Q: The target is a bacterial DUF433 domain-containing protein, with this sequence: MAARSAAGPSLHDLASLVPEVRTVSSRAVIHSDPEILGGTPVFVGTRVPAQALIDYFEGGHSLVEFLEDFPSVKREQAIAALELAKEALLSGATASR

The starting binder is a nanobody, numbered sequentially along its chain: QVQLQESGGGLVQAGGSLRLSCAAAGRTSSIELMGWFRQAPGKEREFVGTMLWKRGSAYYADSVKGRFIISRDNAKNTVYLQMNSLKPEDTAVYYCAADLTKDFSPSAYDYWGQGTQVTVSS

Predicted starting complex, target first:
């Protein structure tokens, strides 16, 4: 007789607590405005190029370093942009065009 | 406390290339962004591109993306604007500018060069 004593918070419970980053990304996280850096995509509410986040990672820098250098960008905006990049990457790998 | 001098302007045929230089002097270690702007006759000055000075990342206006490349030579405290596939609408006075913050605000550029004329003939 085997008793399973602790299905405490299951992996299922933790998975259901995944932040709704996709909901944030369905709002404009990044936008282009001709009056902001000539149309360069920026984080909404800022003048910070969205590309700068990727450039920081490619340069070996952390999300924390990026947010410290560009305090007008909120952490949740940066995470939402990464989720958009993830979706584009994964979609592009399976897309036929 | 930062002095900027552009050079390399001139007359070029459409489809041609030209490289502008911007030499920086003075307190150059304080520079966070080096930007390029341009102003055509009768028009307002417009953003062309900018570079995060220390990291080397560059960002461009849509009108020049893919055609213009910003680069730098740290040893000479010089930033370059390589302009390729030039069009008559690229005709303007080109200015380099230095921003001592990472603000990306147009008003954050406190130091400007005198400008260099680029004319693209059709």
């Amino acid at each position: 007789m085997a008793a399973r004593s602790a299905a405490g918070p299951s992996l299922h419970d933790l998975a259901s607590l995944v932040p709704e980053v996709r909901t944030v990304s369905s709002r404009a996280v990044i936008h282009s405005d001709p009056e902001i850096l000539g149309g360069t995509p920026v984080f909404v509410g800022t003048r910070v190029p969205a590309q700068a986040l990727i450039d920081y990672f490619e340069g070996g820098h952390s999300l924390v370093e990026f947010l410290e250098d560009f305090p007008s960008v909120k952490r949740e905006q940066a995470i939402a942009a990464l989720e958009l990049a993830k979706e584009a990457l994964l979609s592009g790998a399976t897309a036929s065009r | 406390q930062v002095q900027l001098q552009e050079s390399g302007g001139g007359l070029v045929q459409a489809g041609g290339s030209l490289r502008l230089s911007c030499a920086a002097a003075g307190r150059t270690s304080s520079i966070e962004l080096m930007g390029w702007f341009r102003q055509a006759p009768g028009k307002e000055r417009e953003f062309v591109g900018t570079m995060l000075w220390k990291r080397g990342s560059a960002y461009y206006a849509d009108s020049v993306k893919g055609r213009f490349i910003i680069s730098r030579d740290n040893a000479k405290n010089t930033v370059y604007l390589q302009m390729n596939s030039l069009k008559p609408e690229d005709t303007a006075v080109y200015y380099c500018a230095a921003d001592l913050t990472k603000d990306f605000s147009p008003s954050a550029y406190d130091y400007w060069g005198q400008g260099t004329q680029v004319t693209v003939s059709s």

A: All structures and binding effects discussed here are predicted by computation, not measured in a laboratory.

Q: The first round makes the change K102Y in the binder's CDR3. What happens?

A: The design ranks lower, so the starting sequence remains the template, the best design so far. The binder's Lys102 lies against the target's Asp69 and Phe70, a sensible place for a positive tip on a greasy stem. With tyrosine, the binder cannot be placed reliably, so its new contacts are unknown.

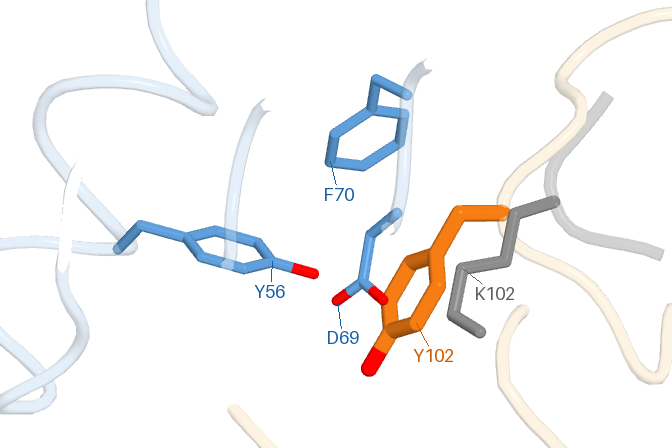
K102Y near the target's Tyr56, Asp69 and Phe70, with the old side chain gray, the new one orange and target residues blue. Here and below, any dashes link polar atoms that lie close in one sampled model; the discussion ignores those that don't recur across predictions.

Q: What about F104L, in the same loop?

A: The modelled interaction gets weaker. The binder's Phe104 nestles among the target's Leu37, Arg47, Pro49 and Phe70, while its backbone hydrogen-bonds to Arg47. The leucine variant has no dependable pose. Leucine is also hydrophobic, but may be too small to reach across this patch.

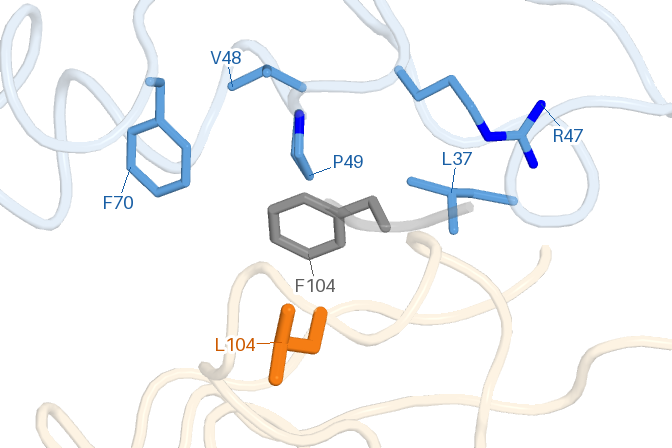
F104L overlaid on the template's pose, with the target's Leu37, Arg47, Val48, Pro49 and Phe70.

Q: How does the neighboring change, S105K, fare?

A: It ranks below the template. The binder's Ser105 only grazes the target's Arg47, whereas lysine rests against it. The extra contact brings no benefit, and the contacts alone do not explain the drop.

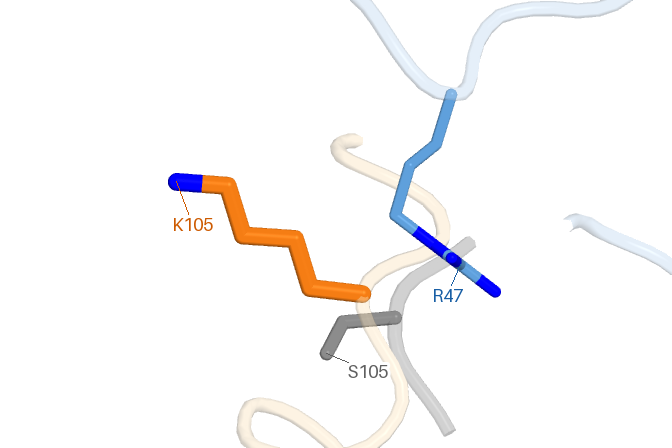
S105K beside the target's Arg47.

Q: And P106D, also in CDR3?

A: The modelled interaction gets stronger, and this design becomes the template. The binder's Pro106 leans on the target's Arg47, but aspartate holds no consistent contact, and the backbone hydrogen bond from Phe104 to Arg47 disappears. The gain is not evident from these contacts. A negative charge near the arginine, or a loop freed from proline's rigid ring, might help.

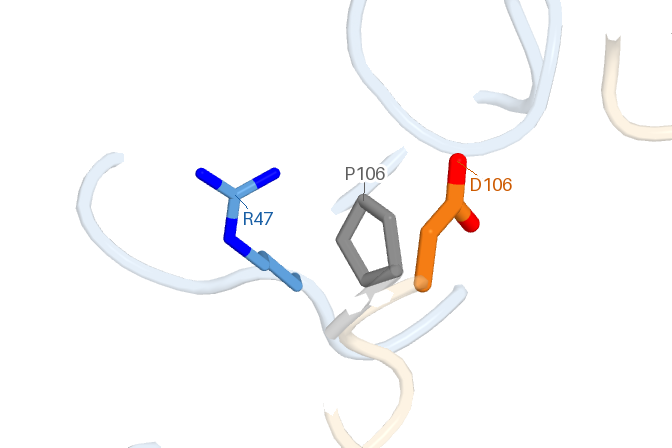
P106D beside the target's Arg47.

Q: What does F104L do with Asp106 in place?

A: This time it ranks far lower. Phenylalanine still touches the same four target residues in the template, while the leucine variant again lacks a trustworthy pose. The preference for the ring holds in both backgrounds.

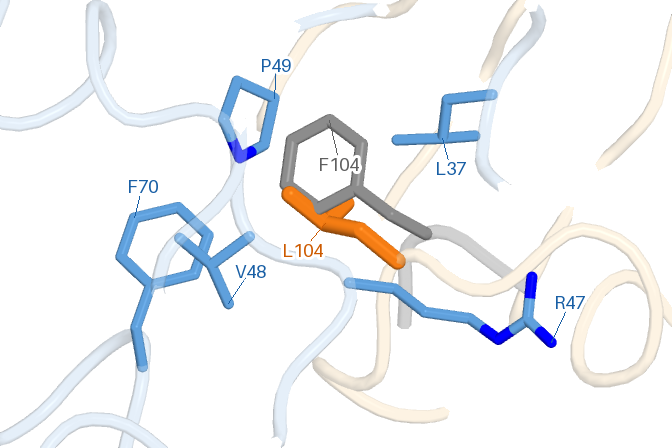
F104L with the target's Leu37, Arg47, Val48, Pro49 and Phe70.

Q: And K102Y on this template?

A: The modelled interaction becomes much weaker. The binder's Lys102 now forms a salt bridge with the target's Asp69, besides lying against Phe70. Neutral tyrosine cannot supply that charge pair, which may contribute, though the variant's placement is too uncertain to tell.

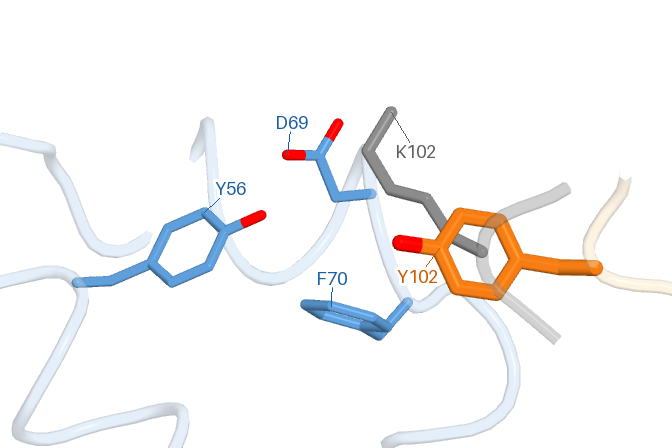
K102Y overlaid on the template's pose, with the target's Tyr56, Asp69 and Phe70.

Q: What comes of F104I?

A: The design falls far down the ranking, with no reliable docking arrangement. Isoleucine branches close to the backbone and lacks a flat face. Hydrophobicity alone seems insufficient to replace the ring's contacts with the target's Leu37, Arg47, Pro49 and Phe70.

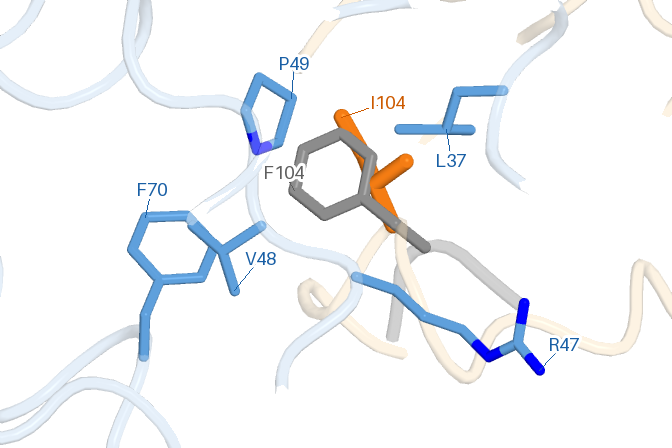
F104I overlaid on the template's pose, with the target's Leu37, Arg47, Val48, Pro49 and Phe70.

Q: Over in the binder's CDR2, how does Y59F do?

A: The predicted interaction is much weaker. Both rings sit against the target's Pro49, Gln51 and Ala52, but only tyrosine has the hydroxyl that hydrogen-bonds to the target's Asp55. The binder's Arg55 also loses its hydrogen bond to the target's Tyr56. Since the ring's contacts survive, the hydroxyl appears to matter a great deal.

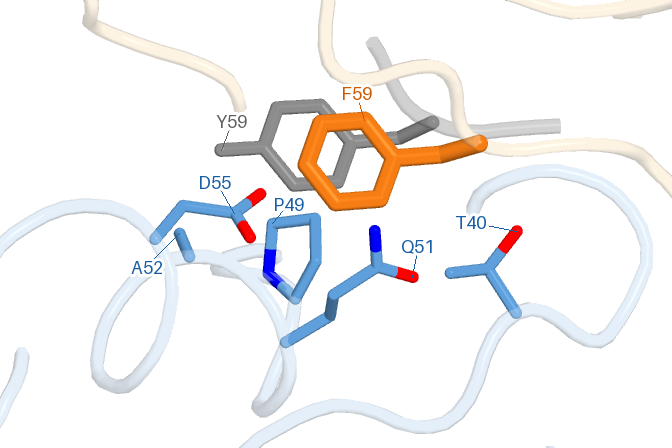
Y59F with the target's Thr40, Pro49, Gln51, Ala52 and Asp55.

Q: Back in CDR3, what does F104Y give?

A: It ranks far below the template, and the binder's position becomes uncertain. Tyrosine keeps the aromatic ring and adds a hydroxyl. The largely nonpolar site around the target's Leu37, Pro49 and Phe70 may have neither room nor a bonding partner for it.

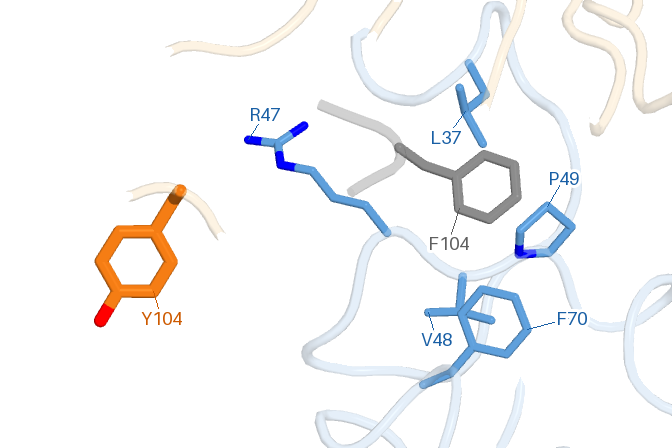
F104Y overlaid on the template's pose, with the target's Leu37, Arg47, Val48, Pro49 and Phe70.

Q: What is the result of K102R?

A: The modelled interaction weakens sharply, and no convincing pose emerges. Arginine could in principle pair with the target's Asp69 as lysine does, so positive charge is apparently not enough. Its broad, flat tip may fit poorly where the slimmer lysine runs past the target's Phe70.

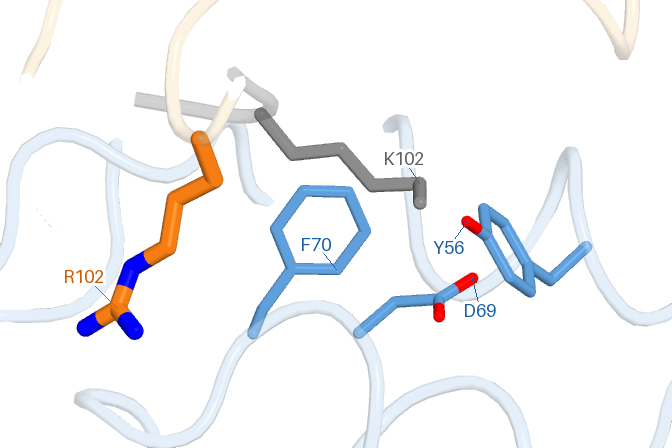
K102R overlaid on the template's pose, with the target's Tyr56, Asp69 and Phe70.

Q: Next is R55T, in CDR2. How does it rank?

A: Far higher, and it becomes the template, keeping Asp106. The binder's Arg55 touches and hydrogen-bonds to the target's Tyr56 and His61, and forms a salt bridge with Asp69. Threonine instead sits against the target's Asp55 and Tyr56. Meanwhile the binder's Lys54 gains contacts with Tyr56 and His61 and a salt bridge to the target's Glu65. The shorter side chain plausibly makes room for its neighbor, so even a well-connected residue can be worth replacing.

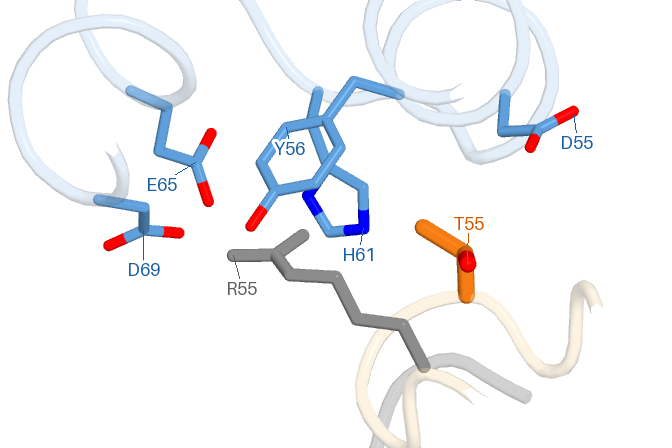
R55T with the target's Asp55, Tyr56, His61, Glu65 and Asp69.

Q: What does S105R do in CDR3?

A: The ranking stays about level, and the template is kept. Serine skims the target's Arg47, and arginine only brushes Arg47 and Leu37. The binder's Asp106 gains a hydrogen bond to the backbone of Leu37, without a clear overall benefit.

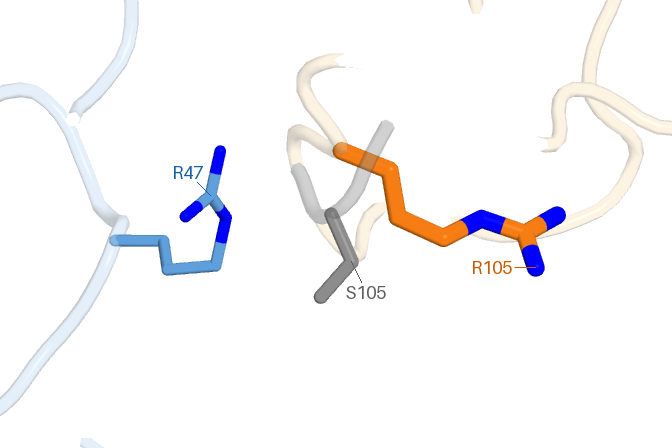
S105R beside the target's Arg47.

Q: How about K102L?

A: The modelled interaction gets much weaker, and the binder shifts. Lysine touches the target's Asp69 and Phe70, whereas leucine meets Arg47, Val48 and Phe70, with a hydrogen bond between its backbone and that of Arg47. The binder's Leu33, Phe47 and Leu52 pick up contacts with the target's Leu37, Gly38 and Pro49, respectively. However, the binder's Lys54 loses Tyr56, His61 and its salt bridge to Glu65. Lys102 may help hold the orientation those contacts need.

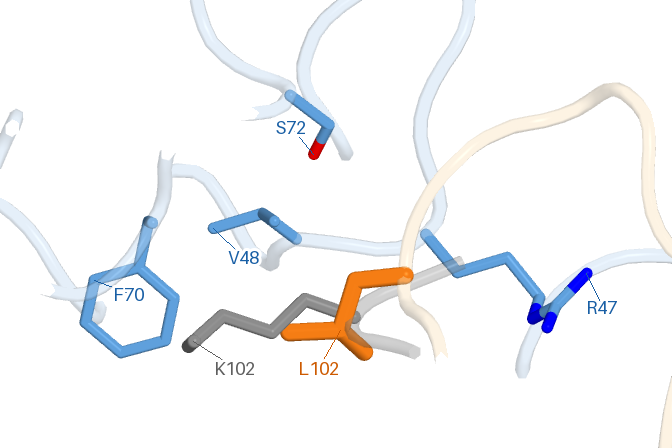
K102L with the earlier binder overlaid on the new pose, near the target's Arg47, Val48, Phe70 and Ser72.

Q: What happens with S57V, in CDR2?

A: It ranks much lower. The binder's Ser57 touches and hydrogen-bonds to the target's Asp55, while valine keeps only the touch. A branched, nonpolar group is probably a poor neighbor for a carboxylate, which favors water or polar partners.

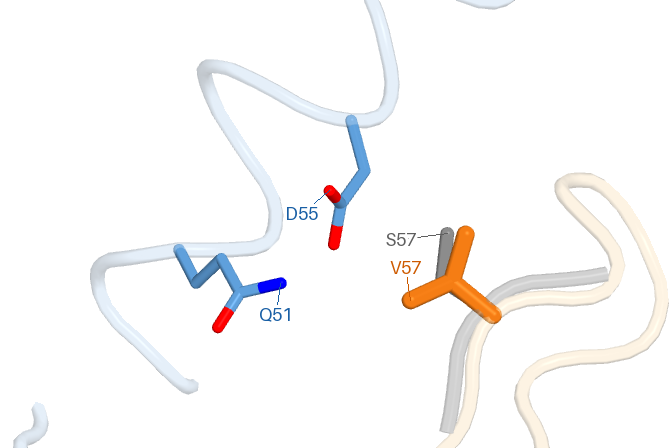
S57V with the target's Gln51 and Asp55.

Q: And Y59N, two residues along?

A: A much weaker interaction is predicted, with no dependable pose. Asparagine is polar, but probably too short to cover the target's Pro49, Gln51 and Ala52 and reach Asp55 as tyrosine does. Taken with Y59F, this suggests that both ring and hydroxyl count.

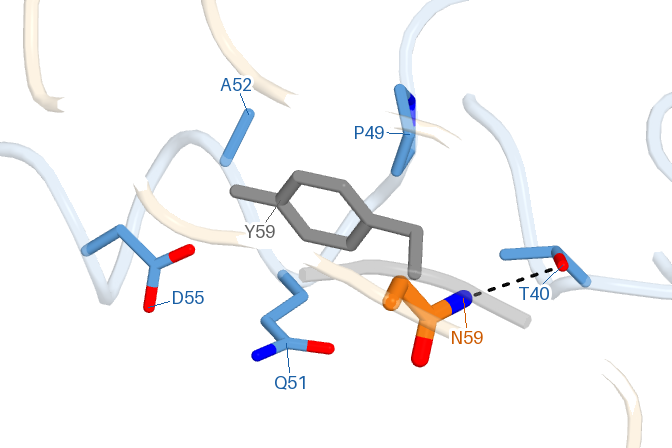
Y59N with the target's Thr40, Pro49, Gln51, Ala52 and Asp55.

Q: Where does F104N land?

A: Far below the template. There, the binder's Phe104 has its four usual partners and again its backbone hydrogen bond to the target's Arg47, but asparagine keeps no lasting contact. The binder moves, and its Glu32, Phe47 and Leu52 gain contacts with the target's Phe70, Gly38 and Ala52, respectively. Its Tyr59 leaves Ala52, Ala61 leaves Gly38, and Tyr60 loses a backbone hydrogen bond to the target's Thr40. Phe104 thus seems to anchor the wider interface.

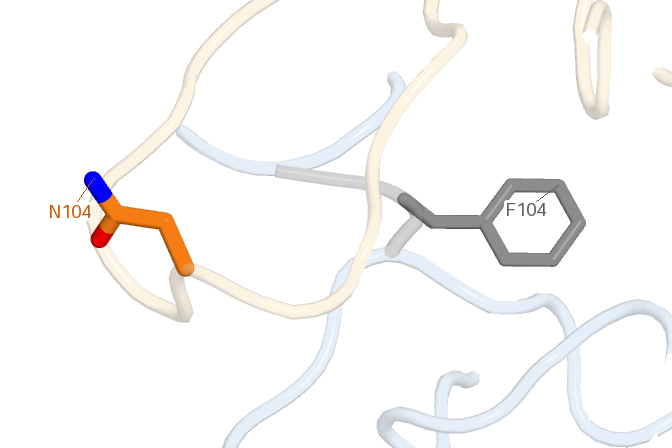
F104N with the earlier binder overlaid on the new pose, and no target residue near enough to draw.

Q: What does S105D bring?

A: The modelled interaction is essentially unchanged, so the template stays. Aspartate lies against the target's Arg47, which serine hardly reaches, but no salt bridge appears between them. With arginine also making little difference here, charge at this position seems to count for little.

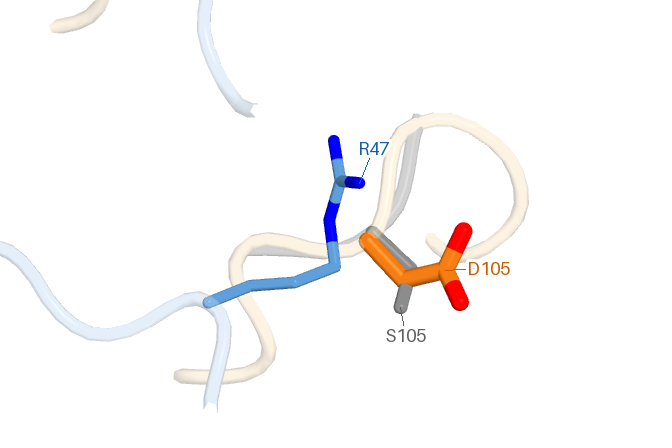
S105D beside the target's Arg47.

Q: And S57N?

A: It ranks about the same as the template, which is retained. Asparagine touches the target's Asp55 without serine's hydrogen bond. Valine also lacks that bond yet fares much worse, so polarity or shape may matter more than the bond itself.

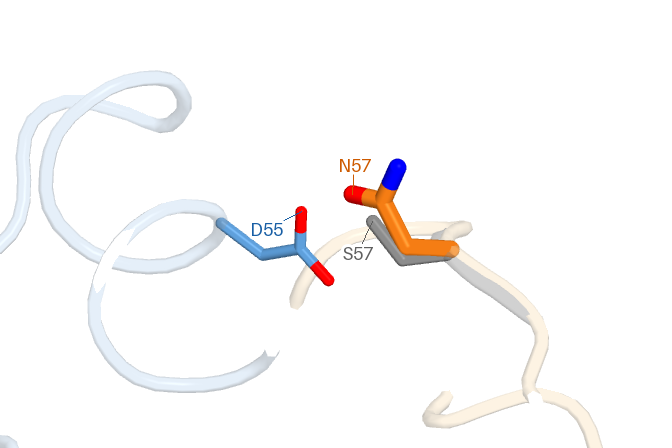
S57N beside the target's Asp55.

Q: Which design comes out best overall?

A: The one carrying P106D and R55T, which ranks far higher than the start and has a confidently predicted interface. Its sequence is: QVQLQESGGGLVQAGGSLRLSCAAAGRTSSIELMGWFRQAPGKEREFVGTMLWKTGSAYYADSVKGRFIISRDNAKNTVYLQMNSLKPEDTAVYYCAADLTKDFSDSAYDYWGQGTQVTVSS

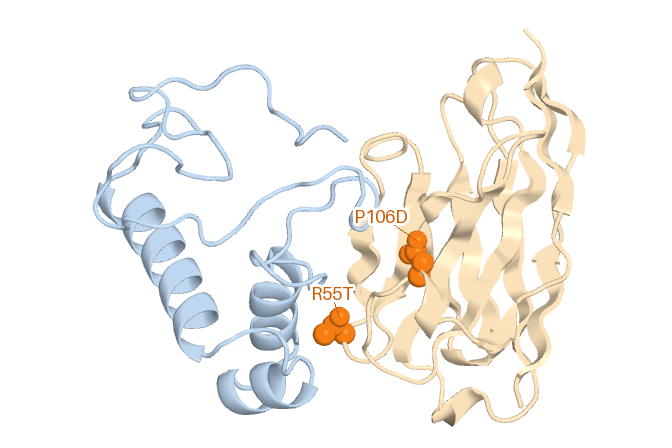
The whole final complex, with the target pale blue, the binder pale orange and the side chains changed from the start as orange spheres.

Q: What does this target want from a binder?

A: The predictions favor phenylalanine at binder position 104, set among the target's Leu37, Arg47, Pro49 and Phe70. They favor tyrosine at 59, with its ring on Pro49, Gln51 and Ala52 and its hydroxyl bonded to Asp55, and lysine at 102, beside Asp69 and Phe70. Every replacement tried at these positions ranks lower, even the closest chemical relatives.

At binder position 55, compact threonine is preferred to arginine, apparently letting Lys54 reach the target's Tyr56 and His61 and form salt bridges with Glu65 and Asp69. Aspartate is favored over proline at 106, and in the final model it forms a salt bridge with the target's Arg47. Position 57 suits a small polar residue, serine or asparagine, next to the target's Asp55.

The binder's Leu52 also touches the target's Phe70, and its framework residues Phe47, Tyr60, Ala61 and Asp62 meet the target loop from Leu37 to Thr40, though none of them is varied here. Position 105 offers no predicted gain, tolerating arginine and aspartate while lysine ranks lower on the starting design. Above all, the predictions advise against valine at 57 and against disturbing Tyr59, Lys102 or Phe104.